The target is an adenosylcobinamide kinase from Bacillaceae, an enzyme of vitamin B12 biosynthesis; the chain used here may be one domain of it.

Target sequence: MHFITGGAFNGKRKWVKNHYAQEHCLWLSAYDGNTLKKQCNEALPEVVVLEGLEEWVNIQIDPAILPDKQCREMMQEIEPWLAWEKADSRRRLVIIGTDISKGIVPANKEERMWRDMTGWLYQRLAAKAERVDLIWYGIEQTIKRERF

The binding site is a mixed surface. Its strands offer a greasy patch, Leu134, Trp136, Ile139 and Ile143, edged by Thr5, Gly6, Glu140 and Gln141. Helices add Tyr122, Gln123 and Ala126, and loops bring Tyr137, Ser101 and two charged residues, Asp99 and Lys102.

The binder is a 72-residue minibinder that meets this site with its first and third helices.

Starting binder sequence: GNSASFIAVILEMLEIMEELVANAEPGEIDPEEAAEEMLDYLSRIHDLSEEEQEEIFEIILHLLREYLKKKQ

Modelled complex:
């Protein structure tokens, strides 16, 4: 899996589009109202992009549920995508998550929970990823790459 | 590996870099000096190995040099 992170408006979408420009990609964006959950019996291209992981967290956040439990539930929604990728070596799952840890003071409990949950989720995704890229002002920095 | 904890340090590093570029003109930034100061700060609040310190320094330096090239 290829994980891309960085701040809002740092050019993550543009970088991913350019990096996979020669591939047929399915883009599933939280910003367009797509669901994170993988649908059954879908004909998929070899590259699937899940954009807006922080927004899917924001949509699903429940202040009455422990953050750790909600993070595990979000990971369970991602697992079918990881299994799909693993089933064929030509497949690539691409996940884009905006870094929302920035800010002087969280305004309320839900905003603090949102930051905490995305941070925890990104650490788990970075551990599972074969490649992690950071995009900062349109500048790419690879911070993890699996060896062959 | 430390990829999970390392990503958390990298994201904190970005927060400091955002503040630097927001509060300074490109000509006021010495990328090597800034990278040394940021690494010193991060090393005081995180238990970083020698290898992690070297990697963080090179990441900061690369990002700042490329940023400054774009501003020229």
């Amino acid at each position: 899996m290829h994980f891309i992170t960085g701040g809002a408006f740092n050019g993550k979408r543009k970088w991913v589009k350019n990096h996979y420009a020669q591939e047929h990609c399915l883009w599933l964006s939280a910003y367009d109202g797509n669901t994170l959950k993988k649908q059954c019996n879908e004909a998929l291209p070899e590259v699937v992009v899940l954009e807006g992981l922080e927004e899917w967290v924001n949509i699903q956040i429940d202040p009455a549920i422990l953050p750790d439990k909600q993070c595990r539930e979000m990971m369970q929604e991602i697992e079918p995508w990881l299994a799909w990728e693993k089933a064929d070596s030509r497949r690539r799952l691409v996940i884009i998550g905006t870094d929302i840890s920035k800010g002087i003071v969280p305004a309320n409990k839900e905003e603090r929970m949102w930051r905490d949950m995305t941070g925890w989720l990104y650490q788990r995704l970075a551990a599972k990823a074969e490649r992690v890229d950071l995009i900062w002002y349109g500048i790419e920095q690879t911070i993890k790459r699996e060896r062959f | 590996g430390n990829s999970a904890s390392f990503i958390a340090v990298i994201l904190e590093m970005l927060e400091i870099m955002e503040e630097l570029v927001a509060n300074a003109e490109p000509g006021e930034i010495d990328p090597e000096e800034a990278a040394e100061e940021m690494l010193d700060y991060l090393s005081r609040i995180h238990d970083l190995s020698e290898e992690e310190q070297e990697e963080i320094f090179e990441i900061i330096l690369h990002l700042l040099r490329e940023y400054l090239k774009k501003k020229q």

In the starting model, helix 1 lays Ile10, Leu14, Met17 and Val21 along the greasy patch, with Leu11 against Asp99 and Glu18 paired with Lys102. Helix 3 adds Ile59, His62, Leu63, Glu66, Tyr67 and Lys70. Every structure and every binding outcome described here is computed, and none has been measured. Each variant is built on the best design so far, which changes only when a variant is predicted to bind better.

The first variant, I10V/E66Q, trims one helix 1 side chain and neutralizes one on helix 3. Ile10 touches the target's Leu134 and Ile143; Glu66 rests against Ile139. Predicted target affinity versus the starting design is similar, so the starting design stays. Val10 keeps Leu134 but loses Ile143, while Gln66 still meets Ile139. Probably the shorter side chain remains greasy enough for this patch, and Glu66's charge matters little where its neighbor is Ile139.

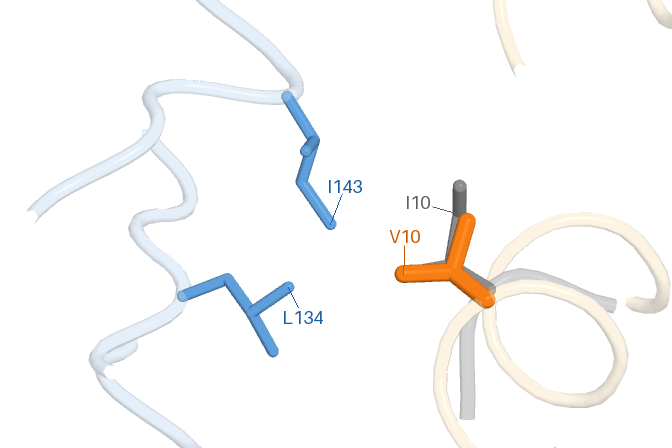
I10V near target residues Leu134 and Ile143, with the old side chain in gray, the new one in orange and the target's residues in blue. The close-ups each come from a single predicted structure, whose polar contacts are dashed; a bond that most other predictions lack is treated as absent in the text.

Next comes E55W, early in helix 3, where Glu55 only grazes the target's Ile143. The E55W variant should bind the target about as well as the best design so far, which is kept. Trp55 now lies firmly against Ile143, yet the prediction shows no gain. A large aromatic contact at the rim may simply add little.

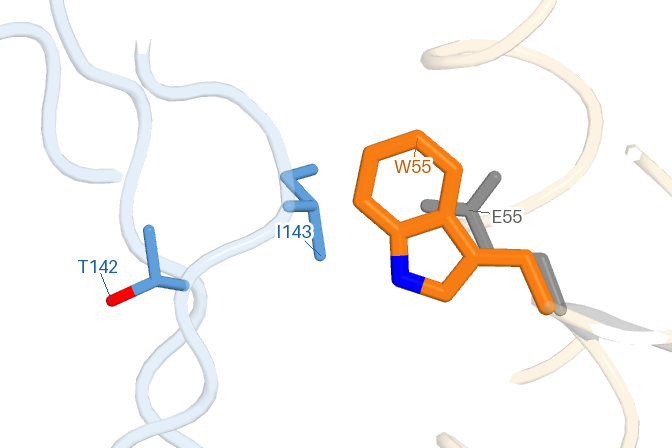
E55W beside target residues Thr142 and Ile143.

A4S changes the loop before helix 1, where Ala4 touches the target's Gln123. A4S: no change in predicted binding, and the best design so far stands. Ser4 keeps the Gln123 contact, and the binder's Glu15 gains a hydrogen bond to the backbone of Gly103. The swap is small, which probably explains its small effect.

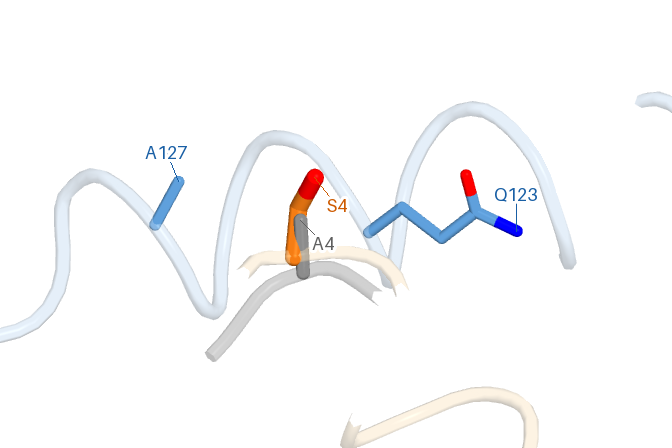
A4S near target residues Gln123 and Ala127.

L14F enlarges a side chain in the middle of helix 1, where Leu14 sits against the target's Leu134 and Trp136. Variant L14F has a far lower predicted affinity than the best design so far and is dropped. The model finds no binding arrangement it can trust, so no new contacts can be read. Phenylalanine is just as greasy but bulkier, so a lack of room is the likelier problem.

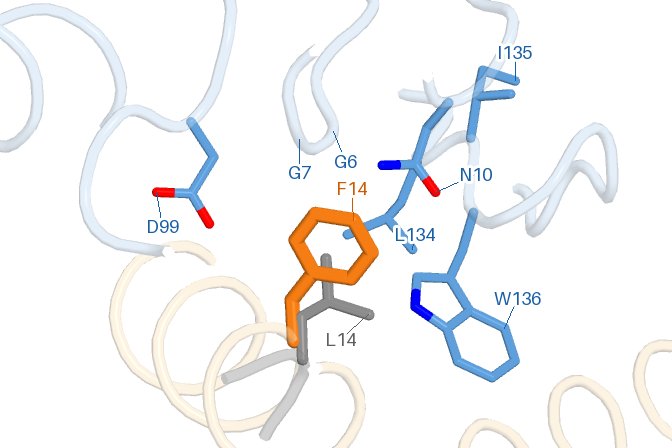
L14F among target residues including Asp99, Leu134 and Trp136.

L11K puts a positive charge on helix 1 where Leu11 lies against the target's Asp99. The L11K variant should bind the target far less tightly than the best design so far, which is retained. Again the modelled complex is too uncertain to interpret. Opposite charges attract, so lysine beside Asp99 might look promising; the prediction suggests that this attraction, if it forms, does not make up for losing leucine's greasy surface.

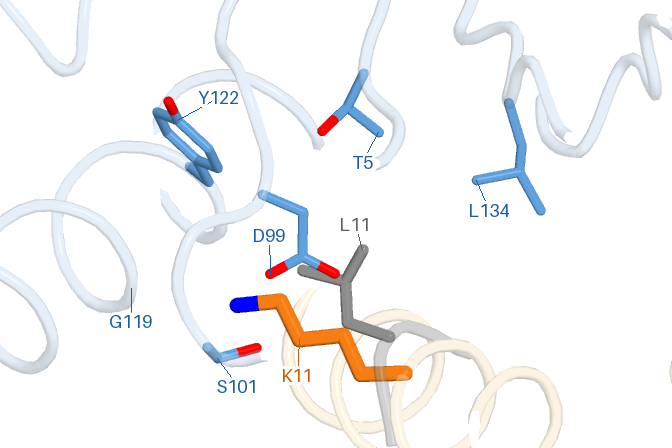
L11K near target residues including Thr5, Asp99 and Tyr122.

E66W/K70Y places two aromatic rings on helix 3. Glu66 touches the target's Ile139, as does Lys70, which also makes a hydrogen bond to the backbone of Tyr137. E66W/K70Y: a far worse binder, by prediction, and not carried forward. No dependable placement emerges. Two bulky side chains may crowd this edge, but the pair does not show which one does the harm.

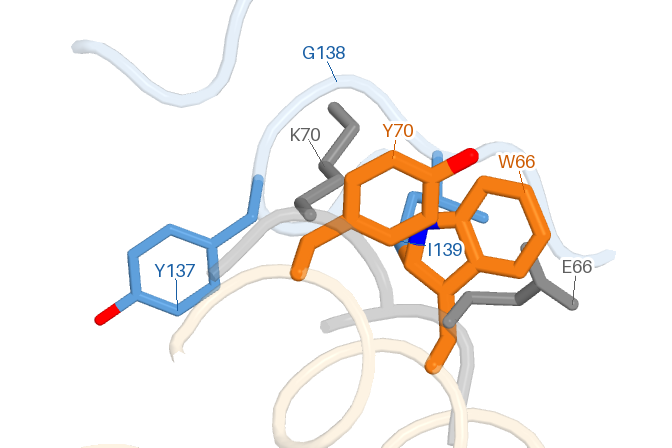
E66W and K70Y near target residues Tyr137, Gly138 and Ile139.

L11M/E18M gives helix 1 two methionines. Leu11 touches the target's Asp99; Glu18 forms a salt bridge with Lys102 and hydrogen bonds to Trp136 and Tyr137. Predicted affinity for variant L11M/E18M is far lower than for the best design so far, which stays. The new contacts cannot be read with confidence. Methionine cannot replace Glu18's charge, a plausible part of the loss, though the effect of L11M is not separated from it.

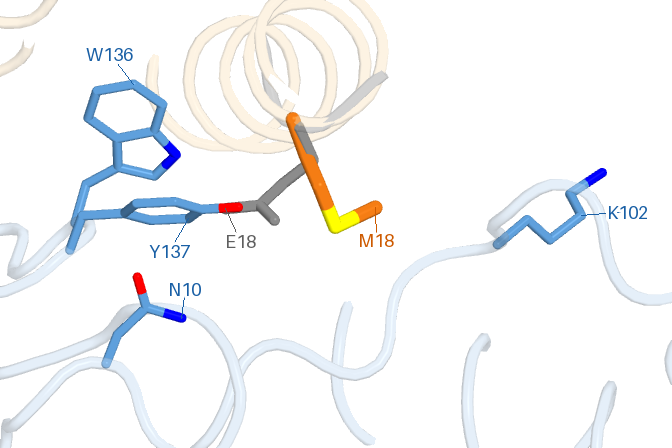
E18M near target residues Asn10, Lys102, Trp136 and Tyr137.

I10Q returns to the helix 1 position facing the target's Leu134 and Ile143, this time with a polar side chain. The I10Q variant should bind the target far less tightly than the best design so far, and it is set aside. The model cannot settle the complex. Glutamine's polar end is a poor match for two greasy neighbors, the likely reason it fares so differently from valine.

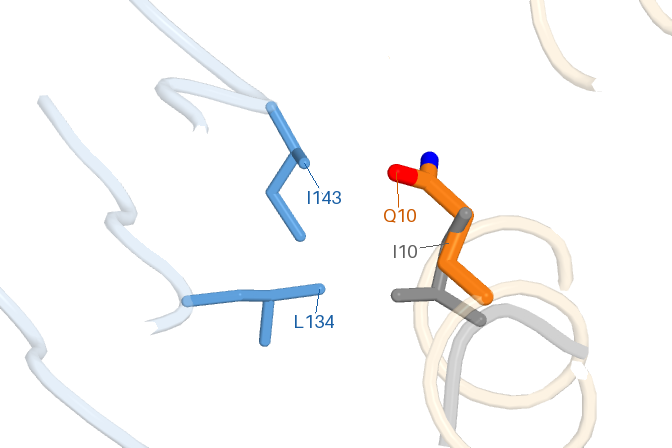
I10Q facing target residues Leu134 and Ile143.

S5P alters the loop leading into helix 1, where Ser5 makes no steady contact with the target. S5P: a better binder, by prediction, and it becomes the best design so far. Pro5 does not touch the target either, and Glu18's hydrogen bond to Trp136 disappears from the model. The contacts therefore do not explain the gain. Proline restricts the backbone, so a steadier loop is one possibility.

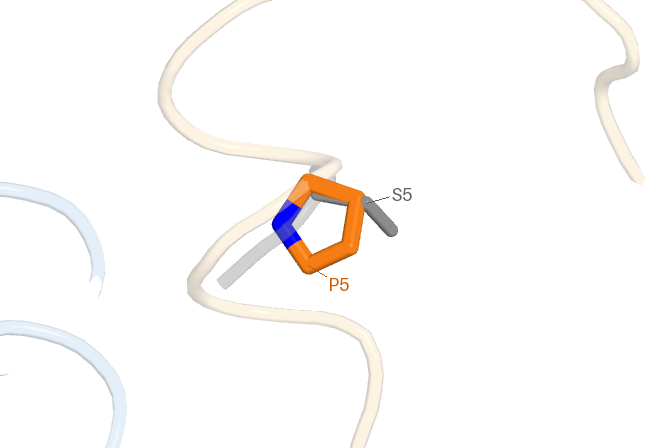
S5P in the binder's loop, with no target residue close enough to be drawn.

I10L/L63I, built on the S5P design, exchanges leucine and isoleucine shapes on two helices. Ile10 touches the target's Leu134 and Ile143; Leu63 touches Trp136 and Ile139. Variant I10L/L63I has a lower predicted affinity than the best design so far, so S5P stands alone. Leu10 keeps both contacts, but Ile63 trades Ile139 for Gln141, and the neighboring His62 loses its contacts with Glu140 and Gln141. The helix 3 change looks the more disruptive, although this pair cannot prove it.

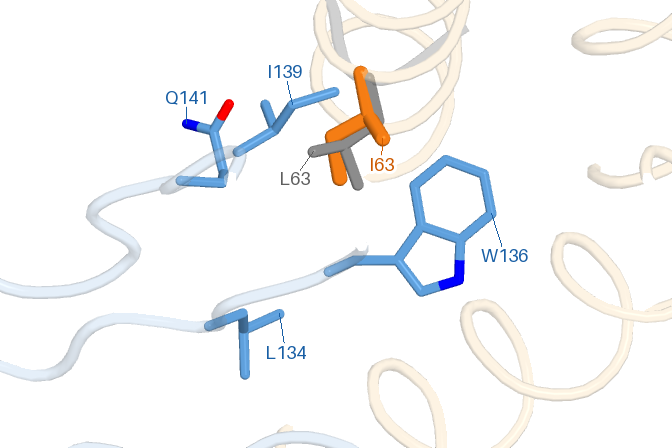
L63I near target residues Leu134, Trp136, Ile139 and Gln141.

I59P puts a proline within helix 3, where Ile59 touches the target's Gln141 and Ile143. The I59P variant should bind the target less tightly than the best design so far, which is kept. Pro59 holds on to Gln141 but loses Ile143. Proline fits poorly inside a helix, so strain there may add to the lost greasy contact.

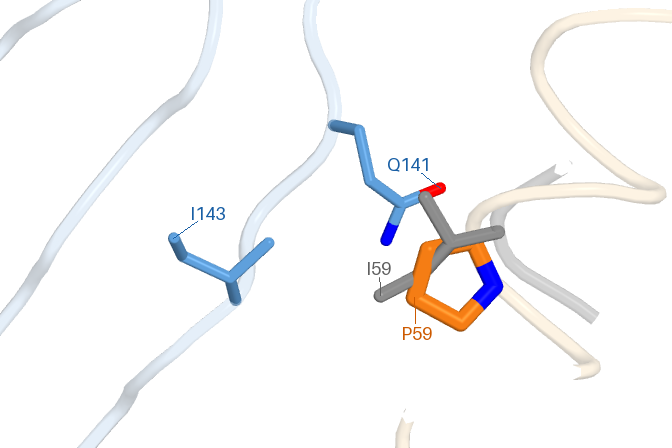
I59P near target residues Gln141 and Ile143.

E18Q/I59L removes a charge from helix 1 and reshapes a side chain on helix 3. In the current model Glu18 contacts and hydrogen bonds with the target's Tyr137, while Ile59 touches Gln141 and Ile143. E18Q/I59L: a far worse binder, by prediction, and discarded. Gln18 still touches Tyr137 but without the hydrogen bond, Leu59 loses Ile143, and His62 loses Glu140 and Gln141. Leu11 gains Thr5, which evidently does not compensate. Losing the negative charge near Lys102 may contribute, but the two mutations are not separated.

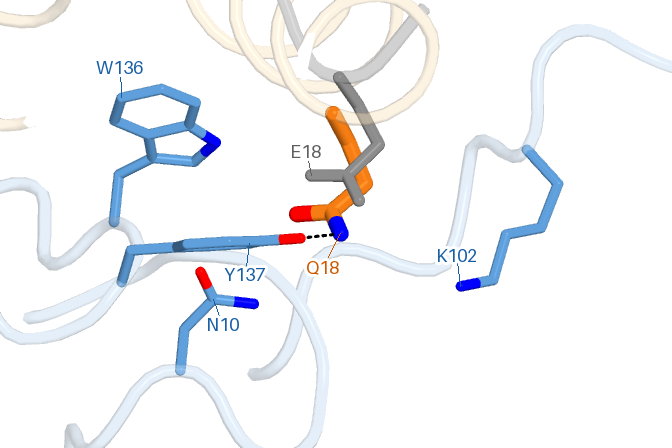
E18Q near target residues Asn10, Lys102, Trp136 and Tyr137.

L11V/E15D shortens two helix 1 side chains, Leu11 against the target's Asp99 and Glu15 against Lys102. Variant L11V/E15D has a far lower predicted affinity than the best design so far, which remains. Both new residues keep their old partners, yet Ile10 loses Ile143. Shorter side chains may leave the helix less well seated, but the surviving contacts hardly account for so large a drop.

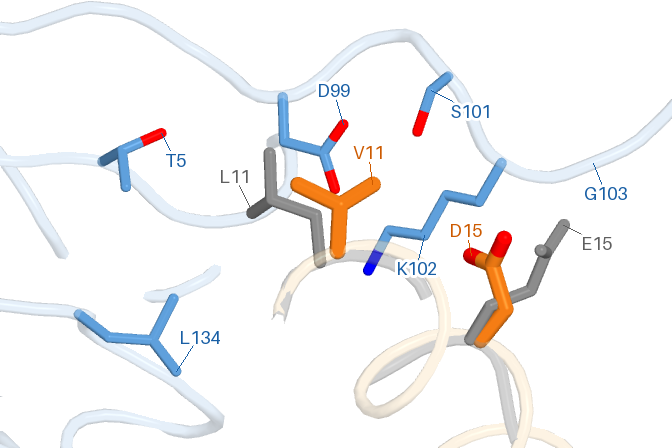
L11V and E15D near target residues including Asp99, Lys102 and Leu134.

V21I adds a little bulk toward the end of helix 1, where Val21 touches the target's Trp136. The V21I variant should bind the target less tightly than the best design so far and is not kept. Ile21 reaches both Trp136 and Tyr137, so the contact list grows while the prediction worsens. The extra bulk may fit poorly, though the contacts do not show it.

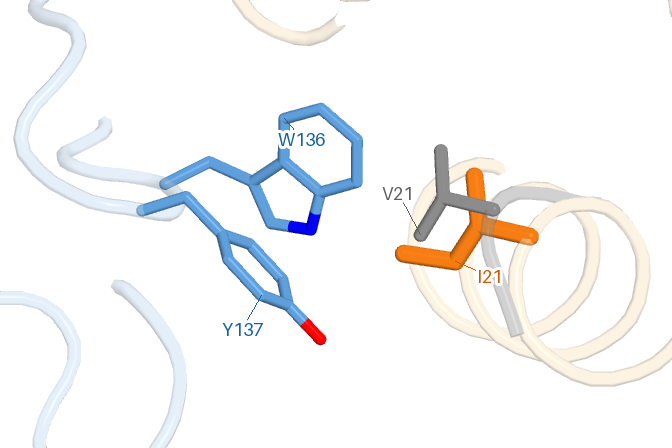
V21I near target residues Trp136 and Tyr137.

E18Y/L63Y introduces two tyrosines. Glu18 contacts and hydrogen bonds with the target's Tyr137, and Leu63 lies against Trp136 and Ile139. E18Y/L63Y: a far worse binder, by prediction, so the S5P design stays. The model gives no trustworthy arrangement. One mutation removes a negative charge near Lys102 and the other brings a polar hydroxyl to a greasy patch; either could hurt, and the pair does not say which.

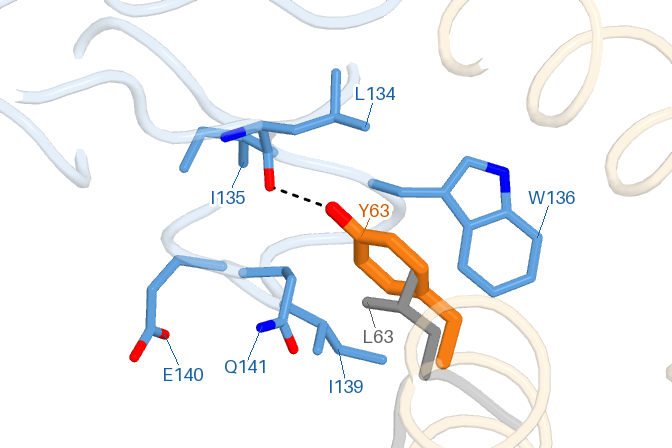
L63Y near target residues including Leu134, Trp136, Ile139 and Gln141.

E18D keeps the negative charge at position 18 but shortens the side chain that carries it. Before the change, Glu18 contacts and hydrogen bonds with the target's Tyr137. Variant E18D has a higher predicted affinity than the best design so far and replaces it, joining S5P. Asp18 gives up Tyr137 for a hydrogen bond to Trp136. The shorter acid may suit this spot better while keeping a charge that favors nearby Lys102.

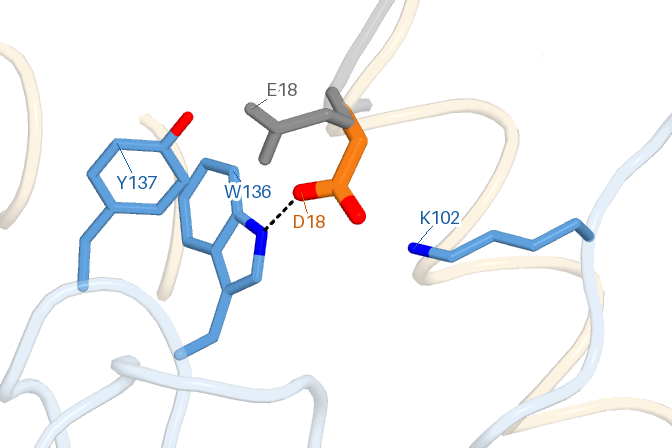
E18D near target residues Lys102, Trp136 and Tyr137.

N2L/K70I adds greasy side chains at both ends of the binder. Asn2 has no steady target contact; Lys70 touches the target's Ile139 and hydrogen bonds to the backbone of Tyr137. The N2L/K70I variant should bind the target about as well as the best design so far, which is unchanged. Leu2 gains Ile143, while Ile70 keeps Ile139 but loses the hydrogen bond. Glu15 now hydrogen bonds with Ser101 but sits close to the like-charged Asp99. These gains and losses may roughly cancel.

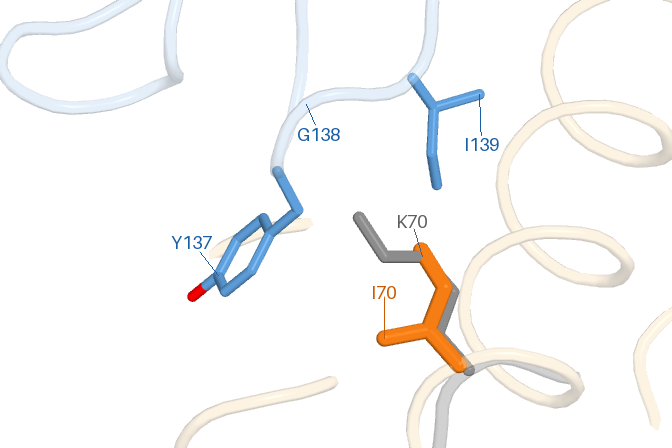
K70I near target residues Tyr137, Gly138 and Ile139.

L63I now appears alone, changing the helix 3 leucine that touches the target's Trp136 and Ile139. L63I: a far worse binder, by prediction, and rejected. Ile63 again swaps Ile139 for Gln141, and Val21 loses Tyr137, although Ile59 contacts Ile143. Isoleucine is as greasy as leucine and equal in size, so its different shape is the probable cause.

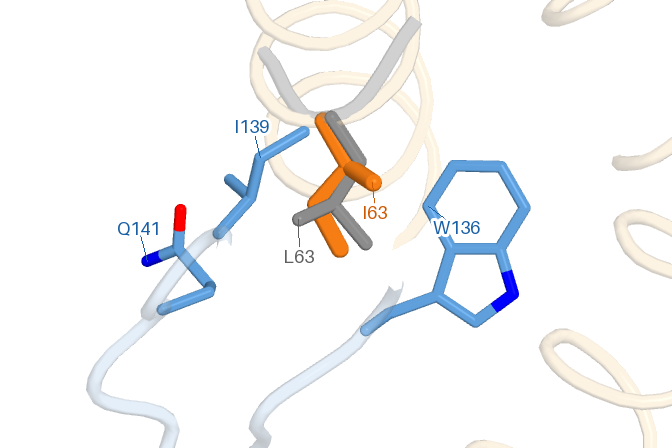
L63I near target residues Trp136, Ile139 and Gln141.

L63F/K70Q puts an aromatic ring at position 63 and takes the charge off position 70. Leu63 touches the target's Trp136 and Ile139; Lys70 touches Ile139 and hydrogen bonds to the backbone of Tyr137. Variant L63F/K70Q has a higher predicted affinity than the best design so far and takes its place. Phe63 reaches Leu134, Trp136, Ile139 and Gln141, and Gln70 keeps both of Lys70's interactions. Ile59 and His62 also gain contacts, while Leu14 loses Leu134. The broad ring plausibly helps, but the share owed to K70Q is unknown.

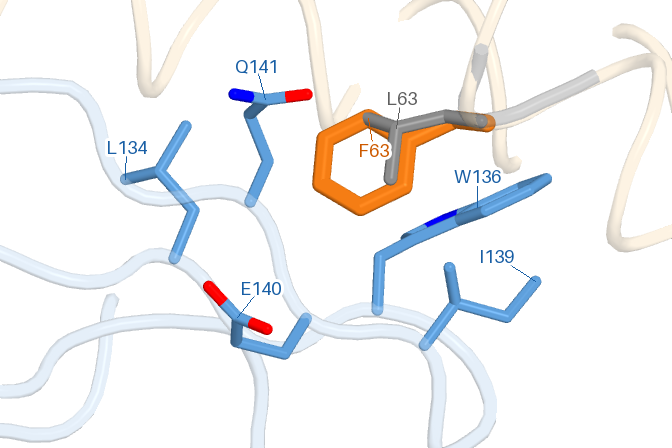
L63F near target residues Leu134, Trp136, Ile139, Glu140 and Gln141.

This last variant is the best design overall. It carries S5P, E18D, L63F and K70Q, and is predicted to bind far more tightly than the starting design. In its final model, Asp18 forms a salt bridge with Lys102 as well as its hydrogen bond to Trp136.

Final binder sequence: GNSAPFIAVILEMLEIMDELVANAEPGEIDPEEAAEEMLDYLSRIHDLSEEEQEEIFEIILHFLREYLKQKQ

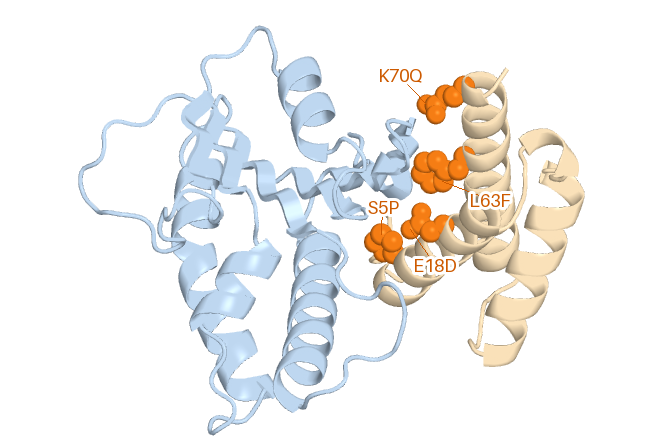
The final complex, with the target in pale blue, the binder in pale orange and the side chains changed from the start shown as orange spheres.

For this target, the predictions favor a binder whose first helix presents a well-fitted greasy face. Position 10 wants a greasy side chain: valine is tolerated alongside E66Q, while glutamine is strongly disfavored. Position 14 favors leucine over bulkier phenylalanine, and position 21 favors valine over isoleucine. Leucine is the safest choice at position 11; lysine fails there on its own, while methionine and valine fail only in company with other mutations.

Position 18 favors a short acid near Lys102 and Trp136. Its uncharged replacements all do badly, though each arrives with a second mutation. On helix 3, position 63 is best filled by a broad, greasy side chain. Phenylalanine does well there together with K70Q, isoleucine does poorly, and tyrosine fails alongside E18Y. Position 59 favors isoleucine over proline. Position 70 seems more forgiving: glutamine preserves the hydrogen bond to the backbone of Tyr137, and even isoleucine is tolerated alongside N2L.

The main things to avoid are polar groups facing Leu134 and Ile143, extra bulk where helix 1 sits close, and proline within helix 3. Proline in the loop before helix 1 is another matter, and is predicted to help without touching the target. Nor is a longer contact list enough: E55W and V21I both add contacts, and neither is predicted to improve binding.